# Fitting a nanobody to a DNA repair methyltransferase

How can a binder cover a patch of helices and loops where oily, polar and charged side chains lie close together, and make up for the water it displaces from each? That is the problem posed by this site on methylated-DNA--protein-cysteine methyltransferase from Actinomycetes.

Target sequence: MTVTNTAYVDTTIGGLRVHSDGAAVVAIDFDAEPEEPDTTGDPVLEAAVTQLREYFAGERTDFDLPLGPRKGSAFQRAVWKELAAIPFGETATYGEIAARLELGPFGARAVGSANASNPIPVVVPCHRVVGANGTLTGYAGGLHRKQTLLDLERGPGLF

Starting nanobody: QVQLVESGGGLVQAGGSLRLSCAASGRTDGIIAVGWFRQAPGKERDIVAAIGWSDGSTYYADSVKGRFTISRDNAKNTVYLQMNSLKPEDTAVYYCNALADDDAKDRYYYSWGQGTQVTVSS

This is the structural model for those sequences.
Amino acid sequence: MTVTNTAYVDTTIGGLRVHSDGAAVVAIDFDAEPEEPDTTGDPVLEAAVTQLREYFAGERTDFDLPLGPRKGSAFQRAVWKELAAIPFGETATYGEIAARLELGPFGARAVGSANASNPIPVVVPCHRVVGANGTLTGYAGGLHRKQTLLDLERGPGLF
Amino acid sequence: QVQLVESGGGLVQAGGSLRLSCAASGRTDGIIAVGWFRQAPGKERDIVAAIGWSDGSTYYADSVKGRFTISRDNAKNTVYLQMNSLKPEDTAVYYCNALADDDAKDRYYYSWGQGTQVTVSS
């Protein structure tokens, strides 16, 4: 039986629920109902809550957390690994990710599908993948959240 | 692994229509996406259209937008390419290609069909 602990984090993109198995962060859900956070006995969960609060406060640009998205296919995991390499404040196109994975001409669509299935959004930065010409496409938490995260990472000069 | 068999090619007059089929068999549960490619004599193999296996998202090359439609029949594990308003420039061997996961080897791969000839006469 896999026991997971959860904690709610209030953020500028709404409530998030972080899931930890005690050794790693395994998921983050959007649209979480408010709850009193309790990270007792789970240092990974405590670190995740702290780092997420710092990130949304503009005080952190990188996460230092053990991550455990073990359930994806080989293709999904390959895409998620490439997402993790996109630096704070930068973006990559679906086509650029596909090229790094040597996927050929229709790979950008497959990358988009894998990007949308990312179980640990924000920390694994699927919001940093954009369409050609910088257009926003597909995001599991909705395009308004994707835009908010990109704006936060660009800083006050919006643009 | 997944096997692909194309059918539906042939000779058609310009302005006509053809429907290509790509039947998938074997380990189809790992398919990520299926595409149609074509290769005219003396040319490289180019993508024509593609469809995501689970989400149905589509892609079309600019040269075929508005004329060709890619679709999938889930019950038959078959991908179709409806080709309308055909032009002599569409003459090529058309190949079906799948991008798929191989969970047993923890890798992903491409699988190609054998190709089907489409000839569009003036």

All structures and binding outcomes here are computed rather than measured, with binding predicted from how a model rates the interface. Numbering runs sequentially along each chain, without an antibody scheme. Every mutation is in the binder, and each variant is compared with the parent sequence, the best design so far.

## 1. D to S at position 106

What happens when an acid in CDR3 becomes a small, neutral serine?

Prediction: Computed binding goes down. Neither the starting design nor the variant can be placed reliably on the target, so contacts cannot explain the result. D106 stays.

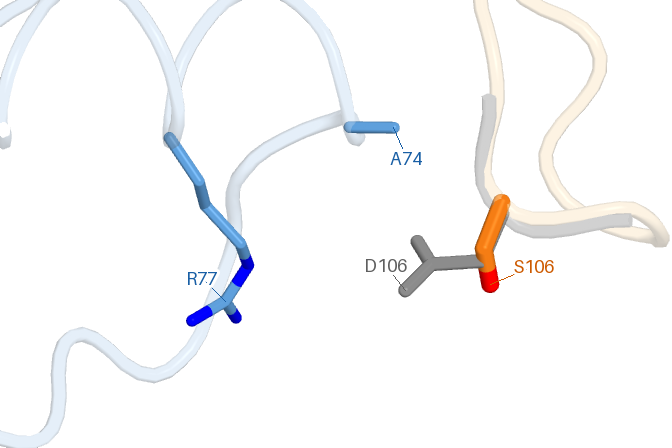
D to S at position 106, with the old side chain gray, the new one orange, and target A74 and R77 blue. Throughout, dashed lines are the polar contacts of just the one model drawn; the discussion ignores those that don't recur across predictions.

## 2. Y to K at position 108

How does a flexible, positive lysine compare with an aromatic ring in CDR3?

Prediction: The mutation is expected to reduce affinity. Again, neither design has a trustworthy bound arrangement to interpret, and Y108 remains.

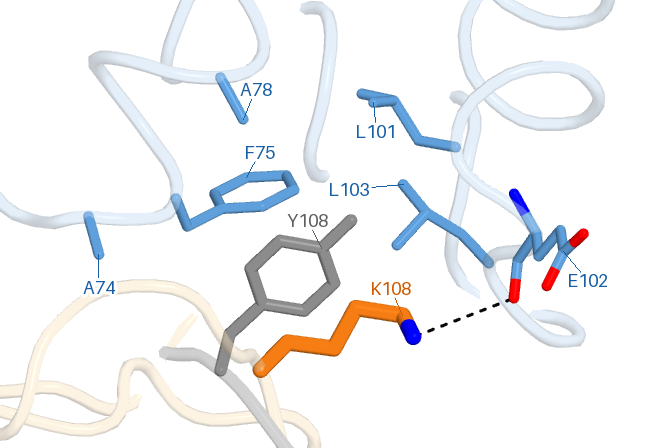
Y to K at position 108, with target F75, A78, L101 and L103.

## 3. A to E at position 33

What does a negative charge do in CDR1?

Prediction: The modelled interface improves. The nanobody's placement was uncertain with alanine, but now E33 rests against target R109 and forms a salt bridge with it. Pairing opposite charges plausibly helps settle the binder in one orientation. E33 enters the parent sequence.

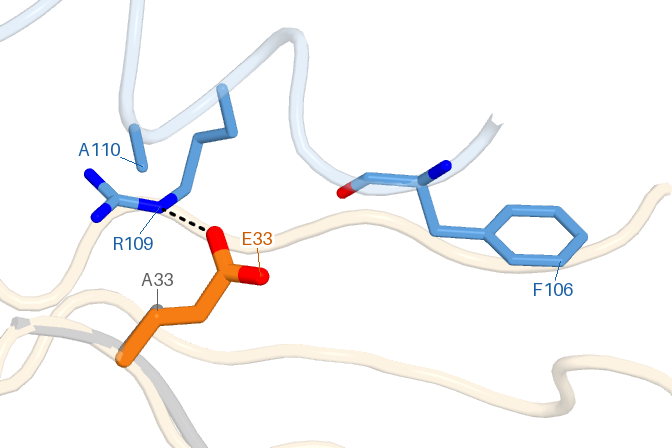
A to E at position 33, with target F106, R109 and A110.

## 4. G to L at position 52

What follows when a CDR2 glycine acquires a branched, hydrophobic side chain?

Prediction: Computed binding goes up. Glycine only grazes target R109, whereas leucine reaches R109, A110 and S113. These contacts are all light, but leucine may cover surface that glycine leaves open. L52 is carried forward.

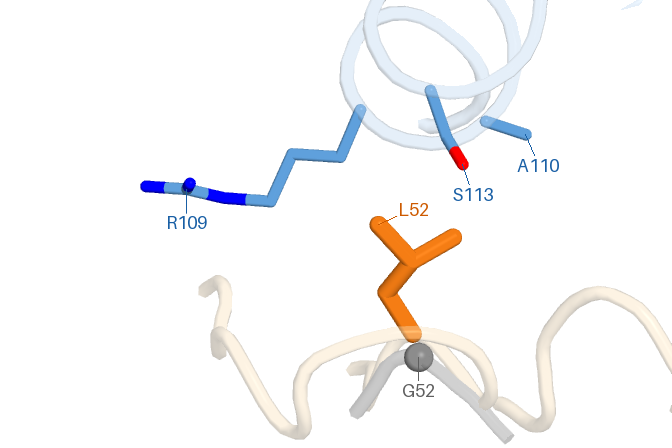
G to L at position 52, with target R109, A110 and S113.

## 5. Y to F at position 108

Does the hydroxyl of this CDR3 tyrosine matter?

Prediction: Computed binding is about the same without it. Tyrosine lies against target F75, A78 and L103. Phenylalanine keeps those contacts and adds L101, while binder D103 gains contact with target S73. The ring seems to do most of the work, and with no clear gain the parent sequence keeps Y108.

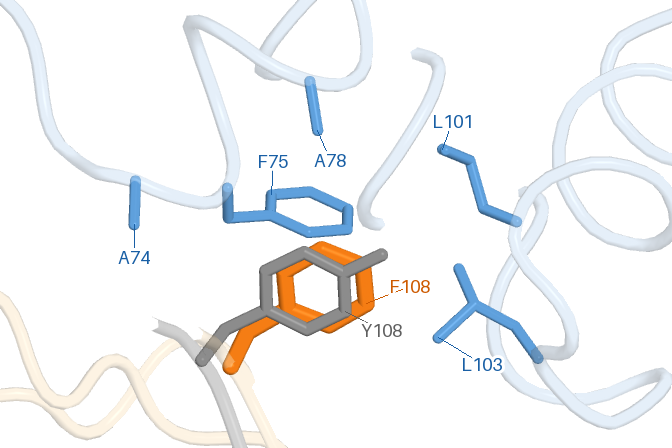
Y to F at position 108, with target F75, A78, L101 and L103.

## 6. Y to M at position 108

Can a flexible hydrophobic chain take the ring's place?

Prediction: The modelled interface deteriorates sharply. Tyrosine's packing with target F75, A78 and L103 gives way to a complex with no dependable arrangement. Methionine probably lacks the broad, rigid face that suits this patch. Y108 stays.

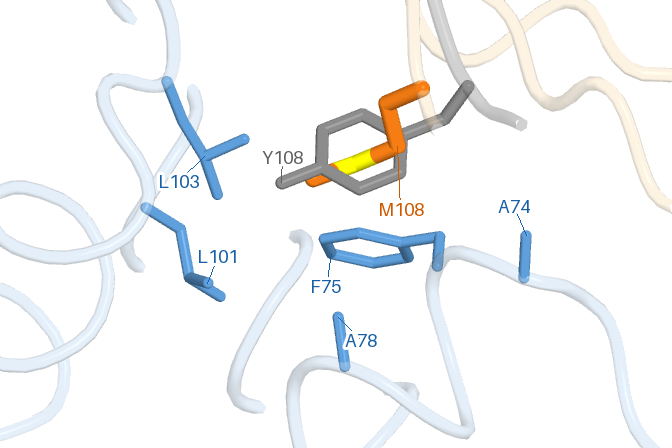
Y to M at position 108, with target F75, A78 and L103.

## 7. S to Y at position 54

What if a small CDR2 serine becomes a bulky aromatic?

Prediction: Expected affinity holds roughly steady. Serine hydrogen bonds to target S113, while tyrosine merely brushes it. That bond may be worth little, perhaps because water can replace it. S54 is retained.

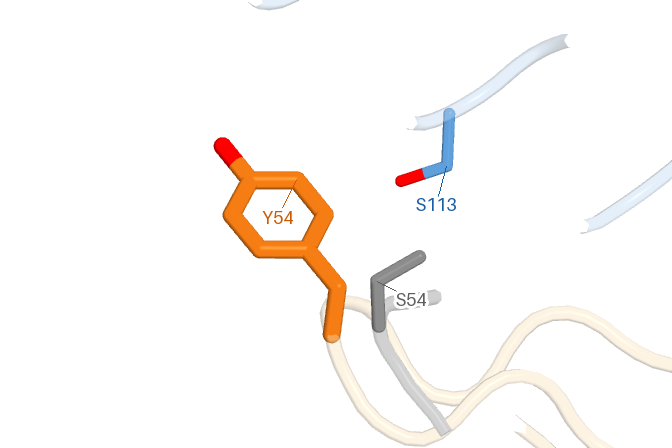
S to Y at position 54, with target S113.

## 8. L to E at position 52

How does an acid fare at this CDR2 position?

Prediction: Computed binding goes down steeply. Leucine lightly touches target R109, A110 and S113, but with glutamate the binder has no reliable placement. Despite the nearby arginine, stripping water from a carboxylate here may cost more than it returns. L52 stays.

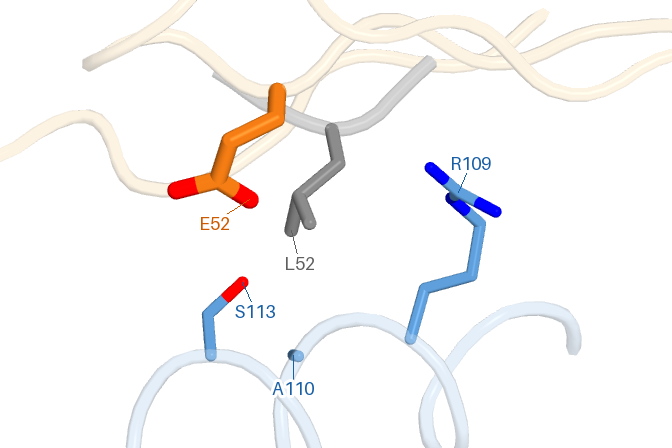
L to E at position 52, with target R109, A110 and S113.

## 9. L to D at position 52

Does a shorter acid behave differently?

Prediction: Aspartate is also expected to reduce affinity greatly. Leucine's light contacts with target R109, A110 and S113 again give way to an uncertain complex. Since both lengths fare badly, the charge is the likelier problem. The parent sequence keeps leucine.

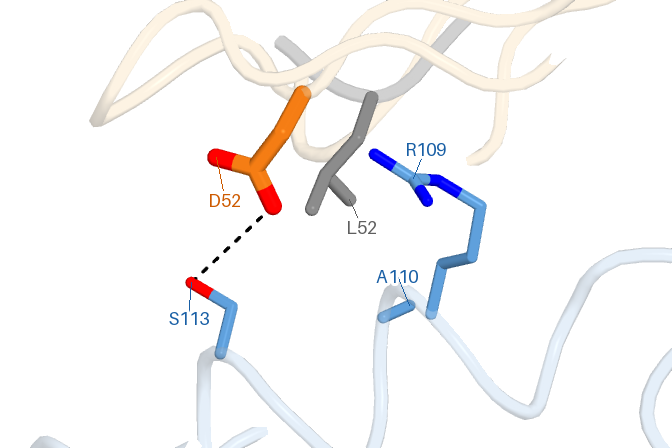
L to D at position 52, with target R109, A110 and S113.

## 10. I to L at position 32

What comes of moving a side-chain branch in CDR1?

Prediction: The modelled interface deteriorates. Both isomers sit against target F75, and binder D103 even gains contact with target S73, so the contacts do not explain the loss. Isoleucine's shape may simply fit better, and it remains.

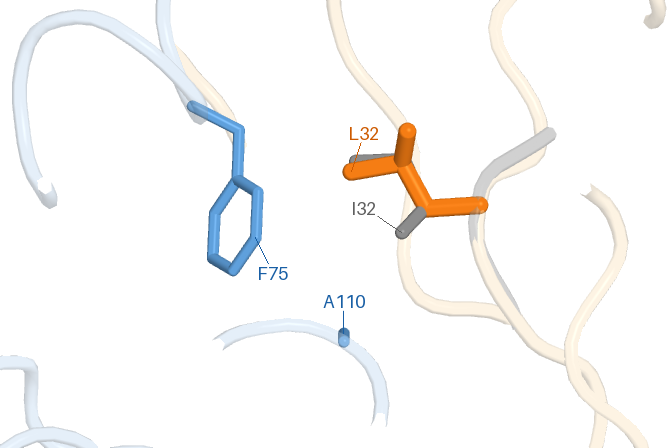
I to L at position 32, with target F75 and A110.

## 11. S to K at position 54

What does a long, positive side chain do in CDR2?

Prediction: Computed binding is essentially unchanged. The hydrogen bond to target S113 is exchanged for glancing contacts with S113 and S117. Together with the tyrosine variant, this suggests a tolerant position at the edge of the interface. S54 stays.

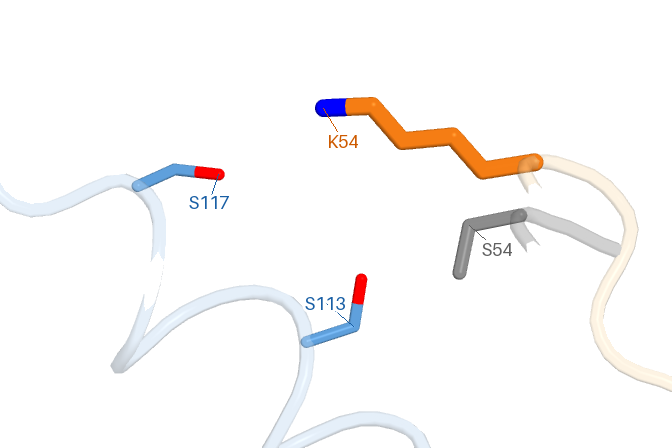
S to K at position 54, with target S113 and S117.

## 12. Y to V at position 108

How does compact, branched valine compare with the CDR3 tyrosine?

Prediction: A large drop in computed binding follows. Where tyrosine meets target F75, A78 and L103, valine leaves the binder's position unresolved. It is probably too short to span them, and of the replacements tried, only aromatic phenylalanine matches tyrosine. Y108 is kept.

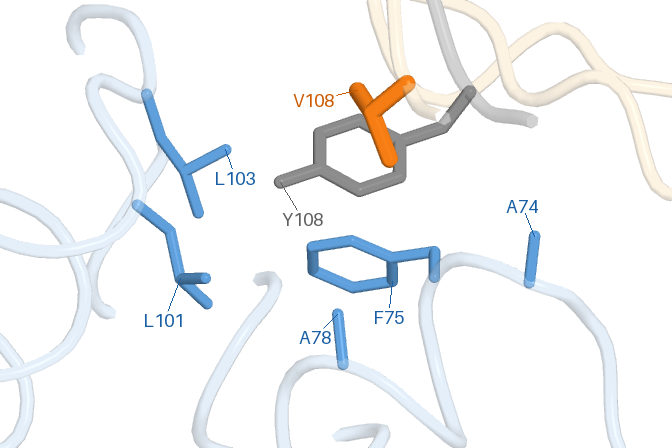
Y to V at position 108, with target F75, A78 and L103.

## 13. D to I at position 106

What if this CDR3 acid becomes hydrophobic?

Prediction: The change is expected to reduce affinity. In the current parent sequence, D106 forms a salt bridge with target R77. Isoleucine only skims target A74, which seems a poor exchange for a charge pair. D106 remains.

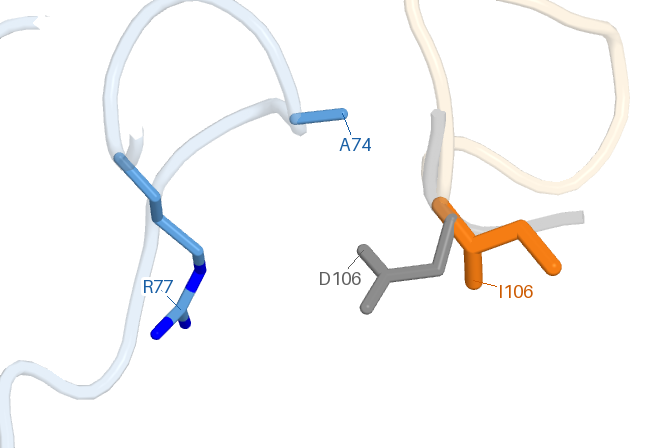
D to I at position 106, with target A74 and R77.

## 14. D to Y at position 101

How does an aromatic ring fare in place of another CDR3 aspartate?

Prediction: The modelled interface deteriorates severely. D101 nestles against target S73 and F75, hydrogen bonding to S73 and to the backbone of A74 and F75. With tyrosine, no convincing complex emerges. Those backbone groups lie at the start of a helix, where a small carboxylate is well suited to accept hydrogen bonds, and a bulky ring probably cannot substitute. D101 stays.

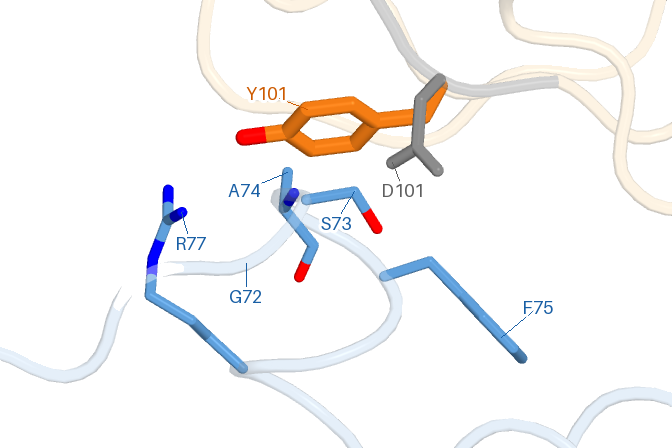
D to Y at position 101, laid onto the parent's pose, with target S73, A74 and F75.

## 15. D to Q at position 106

Can a polar, neutral amide stand in for this CDR3 acid?

Prediction: Computed binding goes down. Glutamine makes only faint contact with target A74 and R77, and the salt bridge to R77 is lost. Serine, isoleucine and glutamine all fall short of aspartate, which points to a need for negative charge. D106 is retained.

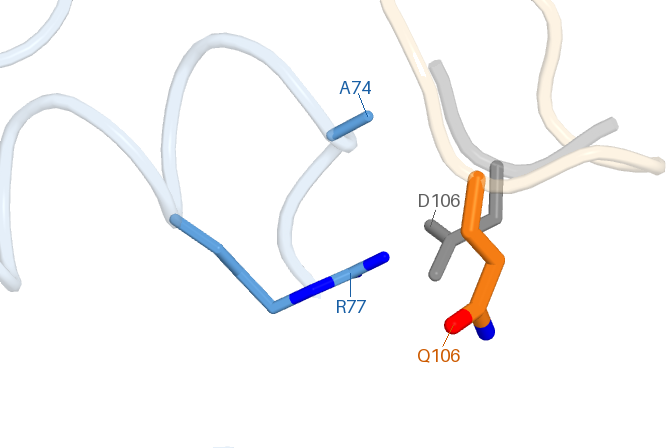
D to Q at position 106, with target A74 and R77.

## 16. Y to L at position 110

What happens when a different CDR3 tyrosine becomes leucine?

Prediction: This mutation is expected to enhance affinity. Tyrosine contacts target L103, while leucine fits against both L103 and F106. Elsewhere, binder I47 gains contact with target P105, and binder L99 with target F106. The smaller side chain may let this target loop settle closer. L110 joins the parent sequence.

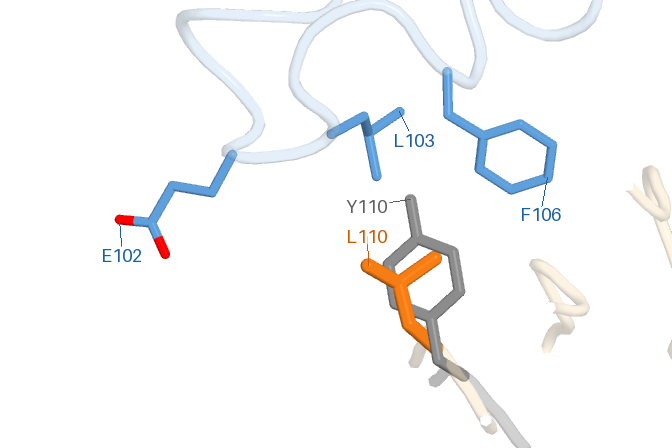
Y to L at position 110, with target E102, L103 and F106.

## What does this target want from a binder?

The best design overall is: QVQLVESGGGLVQAGGSLRLSCAASGRTDGIIEVGWFRQAPGKERDIVAAILWSDGSTYYADSVKGRFTISRDNAKNTVYLQMNSLKPEDTAVYYCNALADDDAKDRYYLSWGQGTQVTVSS

It combines A to E at position 33, G to L at position 52 and Y to L at position 110. Its computed binding is far better than that of the start, and its interface is predicted with moderate confidence.

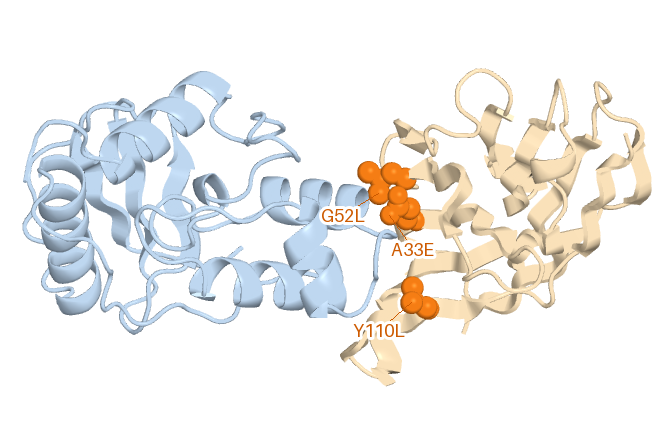
The final complex, with the target pale blue, the binder pale orange and the mutated side chains as orange spheres.

The predictions favor hydrophobic cover for target F75, L103 and F106. Binder I32, L99 and Y108 meet F75, while binder L99 and L110 meet L103 and F106. Binder A50 and the framework residues F37 and I47 also gather around target F106. An aromatic ring is preferred at position 108, where the final tyrosine also hydrogen bonds to the backbone of target L101. Isoleucine is favored at 32, and leucine at both 110 and 52, the latter lying against target R109 and A110.

They also favor acids at particular places: D101 for target S73 and the adjoining helix backbone, D106 for target R77, and E33. The last first pairs with target R109 but rests against F106 in the final model, so its benefit may not depend on charge alone.

Position 54 tolerates both replacements tried. The changes to avoid, as modelled, are an acid at 52, leucine at 32, a nonaromatic side chain at 108, a bulky ring at 101 and loss of the negative charge at 106.